Researcher: The target is copper resistance protein C from Enterobacteriaceae: MVFGARQLTFLAVIASFTPSTVFAHAHLVSQTPAADVTVTPAPSKLTLSFSEGVEPGFSGVTLNGPQQQKPATGKVQLAAGNAKTLIVPLETVLTAGDWRVDWHVVSVDGHKTHGSYRFHVK

The starting nanobody, numbered sequentially along its chain, is: QVQLVESGGGLVQPGGSLRLSCAASGIISKHYSSGWYRQAPGKQRELVARSLSGGITMYADSVKGRFTISRDNDKSTVYLQMNSLKPEDTAVYYCNIIEYFGGYEEYEQSWGQGTQVTVSS

The two are predicted to dock like this:
Amino acid sequence: MVFGARQLTFLAVIASFTPSTVFAHAHLVSQTPAADVTVTPAPSKLTLSFSEGVEPGFSGVTLNGPQQQKPATGKVQLAAGNAKTLIVPLETVLTAGDWRVDWHVVSVDGHKTHGSYRFHVK
Amino acid sequence: QVQLVESGGGLVQPGGSLRLSCAASGIISKHYSSGWYRQAPGKQRELVARSLSGGITMYADSVKGRFTISRDNDKSTVYLQMNSLKPEDTAVYYCNIIEYFGGYEEYEQSWGQGTQVTVSS
């Protein structure tokens, strides 16, 4: 077999690029503070990382805290050099208790997704 | 590097119309979004409208039904048609483009110098 297994292996290696899936829907991949953790001190920003690029202009979060608190956040922005990560500055000190982050994002191709997670401030 | 030049601002009476243009040069990515922001004196810059690469347009609530964003990809130009103008629309209007690279791992954001819109009787 003069020609074959290496040629087939070469084709398989070249075809190892990710499938051409439609990147229509951004999914939350990670966040800081992480879901269901207890943190001290209270965070000064939230970081939300997504499965694809997001448009910051129509993306954002709502914070829901103890005693029905809903403090405003600072302006949502992309992390430096990363179009999949949103930075949400917090302009108030979050009080001790359970916090729910309700997020909504627009992916770079215009699809809207939403979700939520929680963390605890000690 | 993308360069953005806004034009079409000016003085107009309440109820009037203006069409802003943003001529872009140096766009190299197929994946970019474009839009308009405005800043009144002593106020924070606020989002007005965006045009996404898939042709989807999005508007701030304060301008829905009065403003229309569009673009001409052949001329690399973004437009903002502003109808039924109100004194509260008085601001410097800035064009913005976000180019996406590397499977959305990287981006470049560019701003124009702004064009003044004044709505006054």

Modeller: Every structure and every effect on binding here comes from computational prediction, not measurement.

Researcher: The first trial makes the binder swaps Y104I, E106F and Y107L, all in CDR3. What happens?

Modeller: Predicted affinity is far lower, so the starting design remains the current lead. Its Y107 hydrogen-bonds to the backbone of target L78 and A79 and lies against L78, G81, N82 and A83. Binder Y104 rests on target V108, while E106 only grazes the surface. Leucine cannot make side-chain hydrogen bonds, which may matter, but the variant has no reliable pose to inspect.

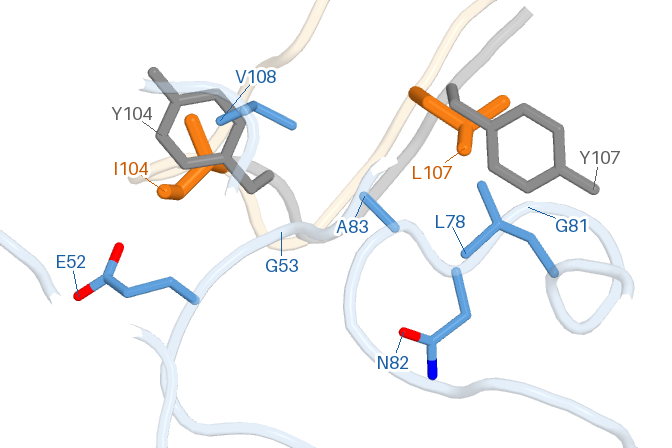
Binder swaps Y107L and Y104I near target L78, G81, N82, A83 and V108, with old side chains gray, new ones orange and target residues blue. Throughout, dashed lines are the polar contacts of just the one model drawn; the text follows the consensus of the predictions, so the two can differ.

Researcher: What about L52V in CDR2, with Y104F and Y107S?

Modeller: That scores below the current lead. Binder V52 keeps contact with target E55 and adds V108 and D109, F104 still meets V108, and Y100 gains a hydrogen bond to the target's V54 backbone. But the small S107 touches only target A83. Losing tyrosine's hydrogen bonds and broad coverage of that loop is the likeliest cost.

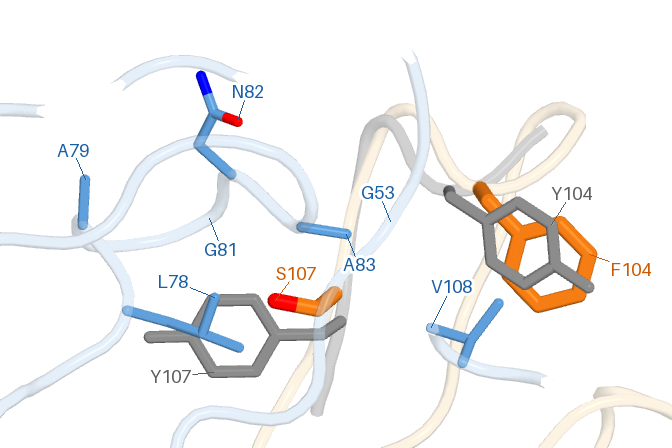
Binder swaps Y107S and Y104F beside target L78, A79, G81, N82, A83 and V108.

Researcher: And S53D with Y59F, both in CDR2?

Modeller: Predicted affinity is essentially unchanged, and neither is kept. Before and after, binder position 53 only brushes target V108, and position 59 only brushes target F58. A backbone hydrogen bond appears between binder Y104 and target A83, without evident benefit.

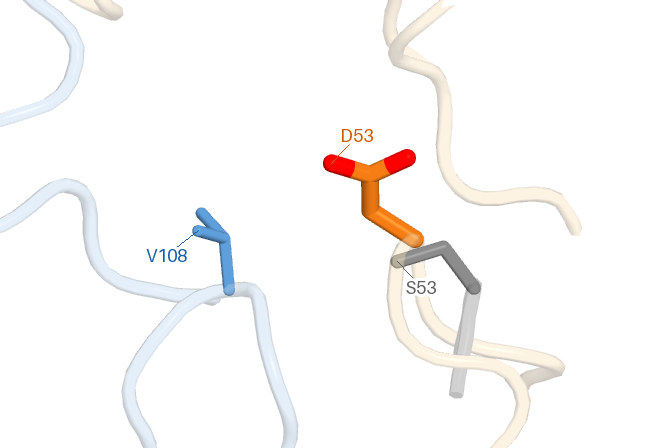
Binder swap S53D beside target V108.

Researcher: How does S33H in CDR1 fare with Y100I in CDR3?

Modeller: The pair is computed to be strongly unfavorable. In the current lead, binder S33 and Y100 both hydrogen-bond to target E55, and the tyrosine also contacts target A83 and V108. Isoleucine lacks a hydroxyl, and histidine may be too bulky for serine's place. That is inference, since the variant cannot be placed with confidence.

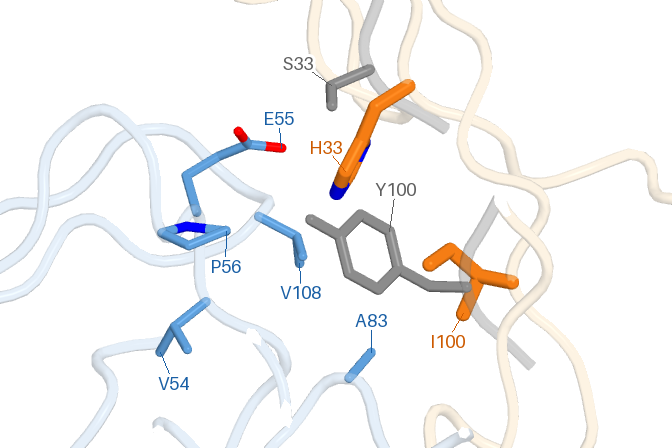
Binder swaps Y100I and S33H near target V54, E55, P56, A83 and V108.

Researcher: Next comes H31I in CDR1, with E105S and E108R in CDR3.

Modeller: It scores about level with the current lead, which stays. Binder E105 gives up a salt bridge to target K84, and serine only skims that loop. I31 just reaches target V108, and binder position 108 has no steady contact either way. Binder Y100 trades its hydrogen bond to target E55 for one to the V54 backbone, while R50 settles against E55. The salt bridge looks dispensable, unless these shifts compensate for it.

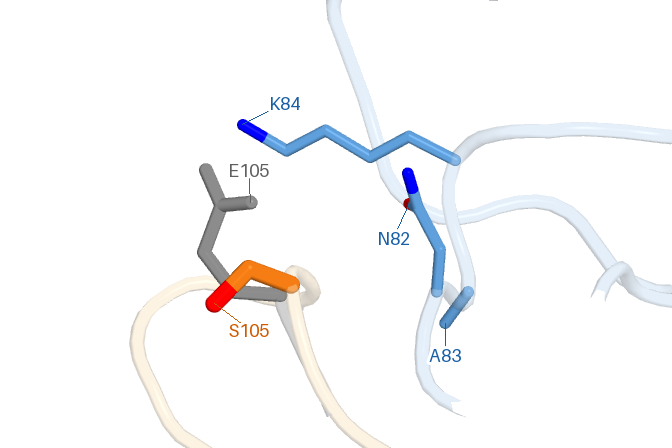
Binder swap E105S beside target N82, A83 and K84.

Researcher: What do S53I and I56T in CDR2 do together with E105T?

Modeller: Predicted affinity is higher, and this becomes the current lead. In place of the salt bridge, binder T105 rests against target K84 and forms a backbone-to-backbone hydrogen bond with A83. I53 still only grazes target V108, and T56 has a lighter touch on target G110 than isoleucine had. The new fit at binder position 105 is a plausible cause, though no swap is isolated.

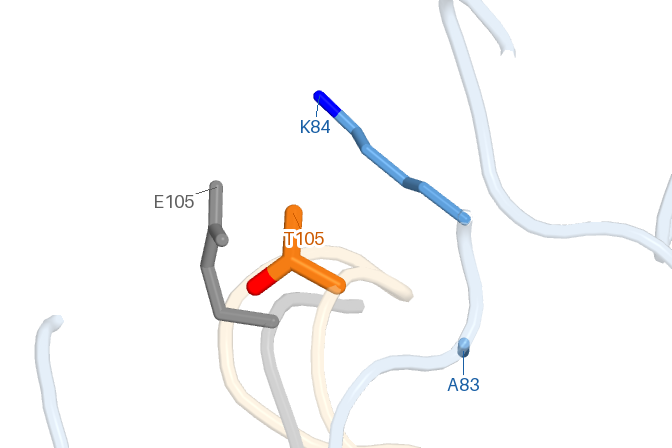
Binder swap E105T near target A83 and K84, with the old binder laid onto the new pose.

Researcher: From there, what about G54S in CDR2 and Y104N?

Modeller: This scores far above the current lead and replaces it. Binder G54 had no steady contact, whereas serine sits against target D109. N104 keeps the contact with target V108 using a smaller, polar side chain. The added contact may help, or asparagine may fit more easily than a ring, but the trial cannot separate the two.

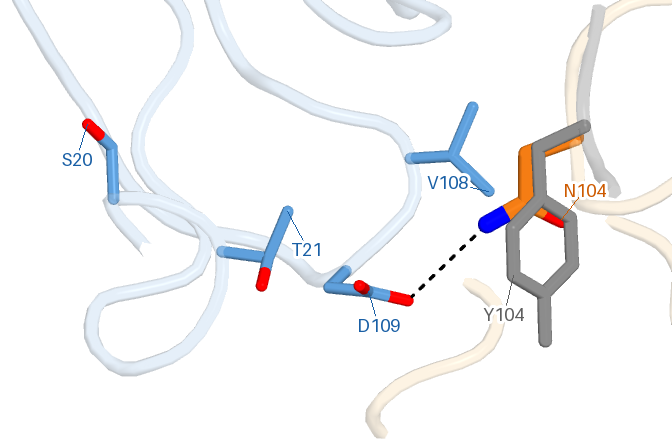
Binder swap Y104N near target S20, T21, V108 and D109.

Researcher: Then I53R and N104I?

Modeller: They are computed to be strongly unfavorable. Both positions still touch target V108, binder R53 adds a salt bridge to target D109, and S54 bonds to that residue's backbone. However, binder Y100 loses its packing against target E55 and the hydrogen bond it makes to the V54 backbone in the current lead. Disturbing Y100 may outweigh the new polar contacts.

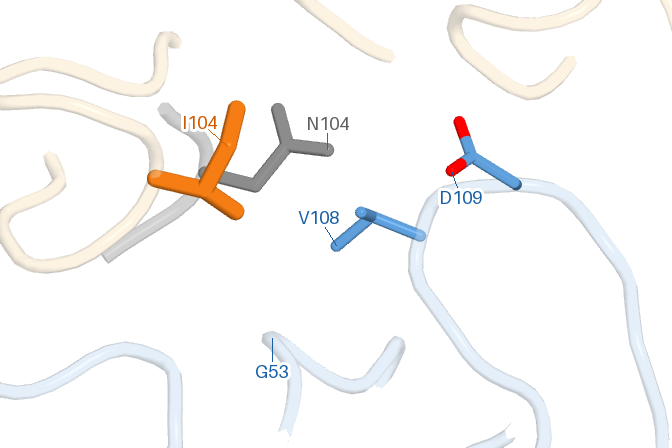
Binder swap N104I beside target G53, V108 and D109.

Researcher: How about I53M, S54N and M58I, all in CDR2?

Modeller: Predicted affinity is much lower. Binder M53 still meets target V108, I58 still lies on target F58 and V106, and N54 adds a hydrogen bond to the target's D109 backbone. Binder Y100 again loses its bond to target V54. Branched isoleucine might suit the hydrophobic patch less well than flexible methionine, but the contacts explain little of so large a drop.

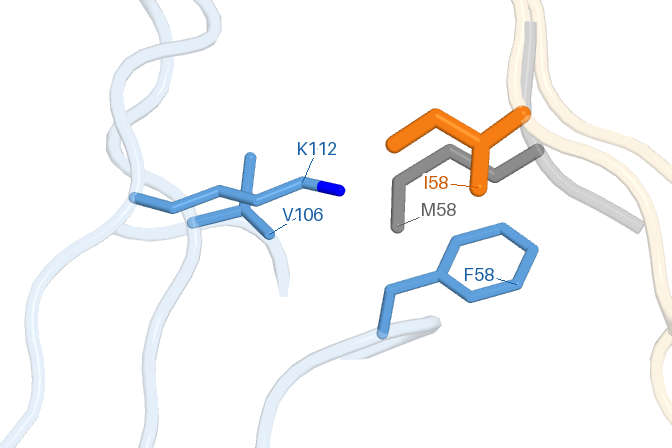
Binder swap M58I near target F58, V106 and K112.

Researcher: What follows from S33K, Y100N and Y107T?

Modeller: The variant scores far below the current lead and has no trustworthy pose. It replaces both binder hydroxyl side chains that bond to target E55, along with the tyrosine covering the target loop from L78 to A83. Asparagine and threonine are polar, but probably too short to stand in for the rings.

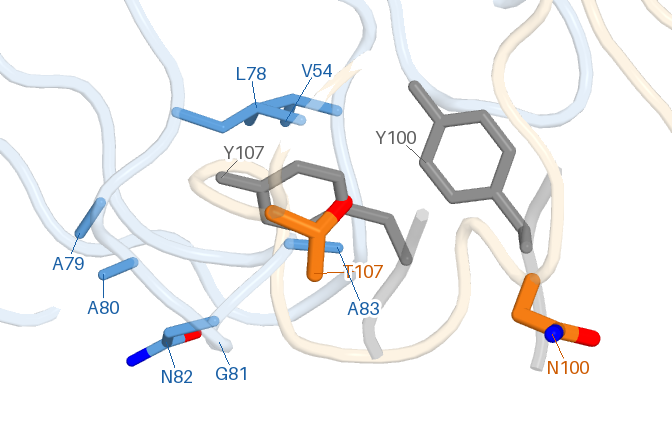
Binder swaps Y107T and Y100N near target V54 and L78 through A83, with the variant laid onto the earlier design's pose.

Researcher: And E99Q, N104Y and T105S in CDR3?

Modeller: That combination is computed to be very unfavorable. Binder position 99 has no stable target contact in either form, and the restored Y104 still touches target V108. S105 keeps the backbone bond to target A83 but loses contact with K84, perhaps for want of threonine's methyl group. Binder S54 gains a bond to the target's D109 backbone, while Y100 loses its bond to V54. No single swap can be blamed.

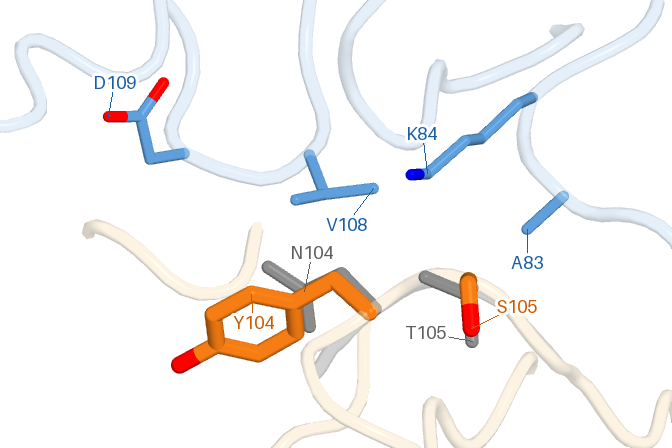
Binder swaps T105S and N104Y beside target A83, K84, V108 and D109.

Researcher: What does S33G do alongside S54N?

Modeller: Predicted affinity is lower. Glycine has no hydroxyl, so binder position 33 loses its hydrogen bond to target E55, and Y100 also stops packing against that glutamate. N54 bonds to the target's D109 backbone, which apparently does not make up for the looser hold on E55.

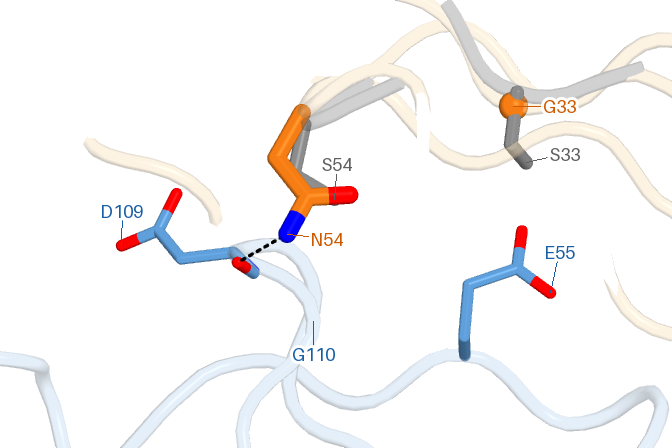
Binder swaps S54N and S33G near target E55, D109 and G110.

Researcher: Next are I98K and Y107I, both in CDR3.

Modeller: They score far below the current lead. Binder position 98 exchanges nonpolar contact with target P56 for a salt bridge to E55. Meanwhile S33 loses its bond to that glutamate, and Y100 loses its packing there and its bond to target V54, so lysine may be displacing existing partners. Binder I107 gains a backbone bond to target G81 but lets go of L78 and A79. New hydrogen bonds from binder I53, S54 and T105 to target V108, D109 and K84, respectively, do not rescue it.

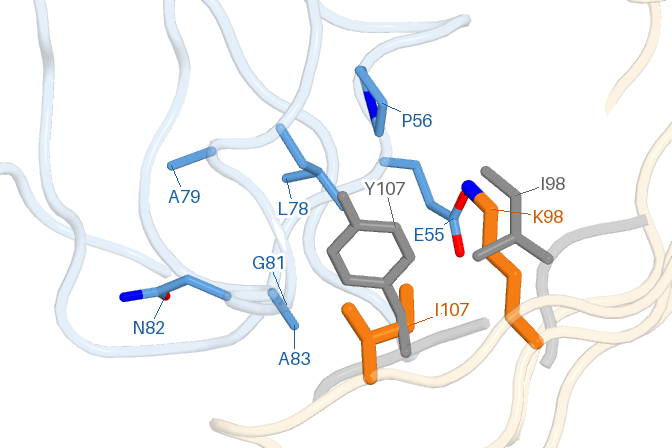
Binder swaps Y107I and I98K near target E55, P56, L78, A79, G81, N82 and A83.

Researcher: What about I53M with T105F?

Modeller: The pair is computed to be unfavorable. Binder M53 retains contact with target V108, and F105 retains both the backbone bond to target A83 and the contact with K84. Both swaps remove a beta-branched side chain, which could alter loop shape, but the contacts do not explain the result.

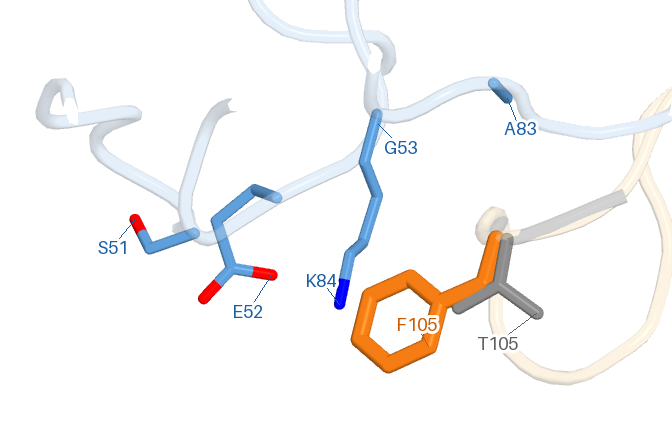
Binder swap T105F beside target S51, E52, G53, A83 and K84.

Researcher: And Y59W, Y100I and Y107F?

Modeller: Predicted affinity is far lower, and no dependable pose emerges. Binder Y59 only brushes target F58 in the current lead, whereas Y100 hydrogen-bonds to target V54 and E55, and Y107 to target L78 and A79. Removing those two hydroxyls is a likely cost, though this cannot tell us whether Y107F alone would be tolerated.

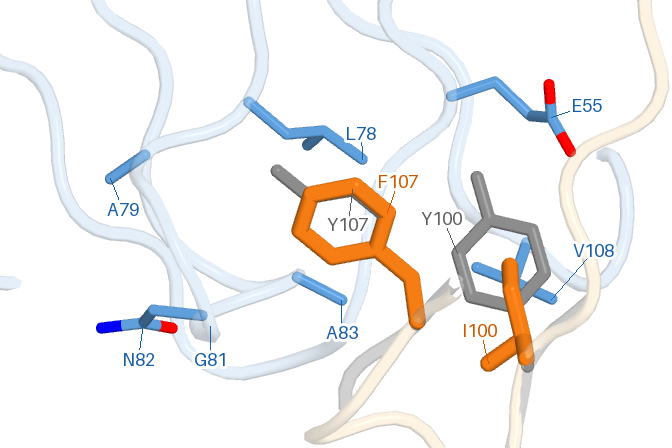
Binder swaps Y107F and Y100I near target E55, L78, A79, A83 and V108, with the variant laid onto the earlier design's pose.

Researcher: How do I53E and S54L fare?

Modeller: They score far below the current lead. Binder E53 touches target V108 and D109, putting like charges together, and L54 sets a hydrophobic side chain against that same aspartate. Both may be poor matches. Binder Y100 also loses its hydrogen bond and packing with target E55, and T105 comes off target K84. Added contacts from binder R50 to target E55, and from L52 and T56 to target G110, do not compensate.

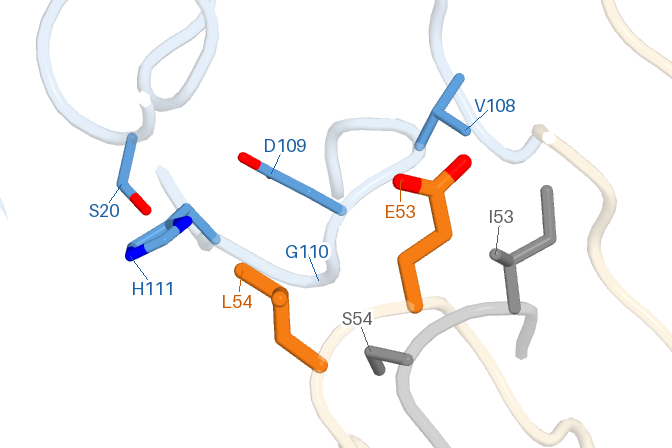
Binder swaps I53E and S54L near target S20, V108, D109, G110 and H111.

Researcher: Which design comes out best overall?

Modeller: The one from the seventh trial, carrying S53I, G54S, I56T, Y104N and E105T. Its predicted affinity is far higher than the starting design's, and its interface is modelled with confidence: QVQLVESGGGLVQPGGSLRLSCAASGIISKHYSSGWYRQAPGKQRELVARSLISGTTMYADSVKGRFTISRDNDKSTVYLQMNSLKPEDTAVYYCNIIEYFGGNTEYEQSWGQGTQVTVSS

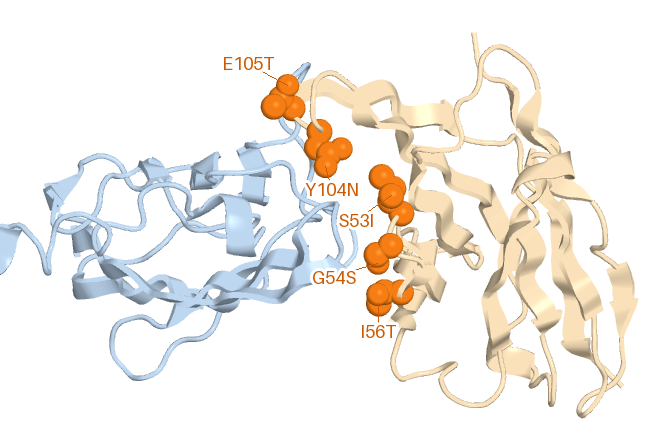
The whole final complex, with the target pale blue, the binder pale orange and side chains that differ from the start as orange spheres.

Researcher: So what does this target want from a binder?

Modeller: The predictions favor surrounding target E55 with a small hydroxyl side chain at binder position 33, a salt bridge from R50, packing from L52 and a tyrosine at 100 that also reaches the target's V54 backbone. They favor a second tyrosine at 107 to cover the target loop from L78 to A83 and bond to its backbone. Every trial replacing S33, Y100 or Y107 scores below its lead, though always with other swaps present. Nonpolar binder residues complete the surface: L47 and M58 against target F58, and I98 against target P56.

Around that core, the favored combination is isoleucine at binder position 53 and asparagine at 104 against target V108, a small serine at 54 against target D109, and threonine at 105 against target A83 and K84. The predictions argue against shrinking the two tyrosines, enlarging binder position 54, or adding salt bridges and hydrogen bonds at the expense of the existing contacts with target V54 and E55.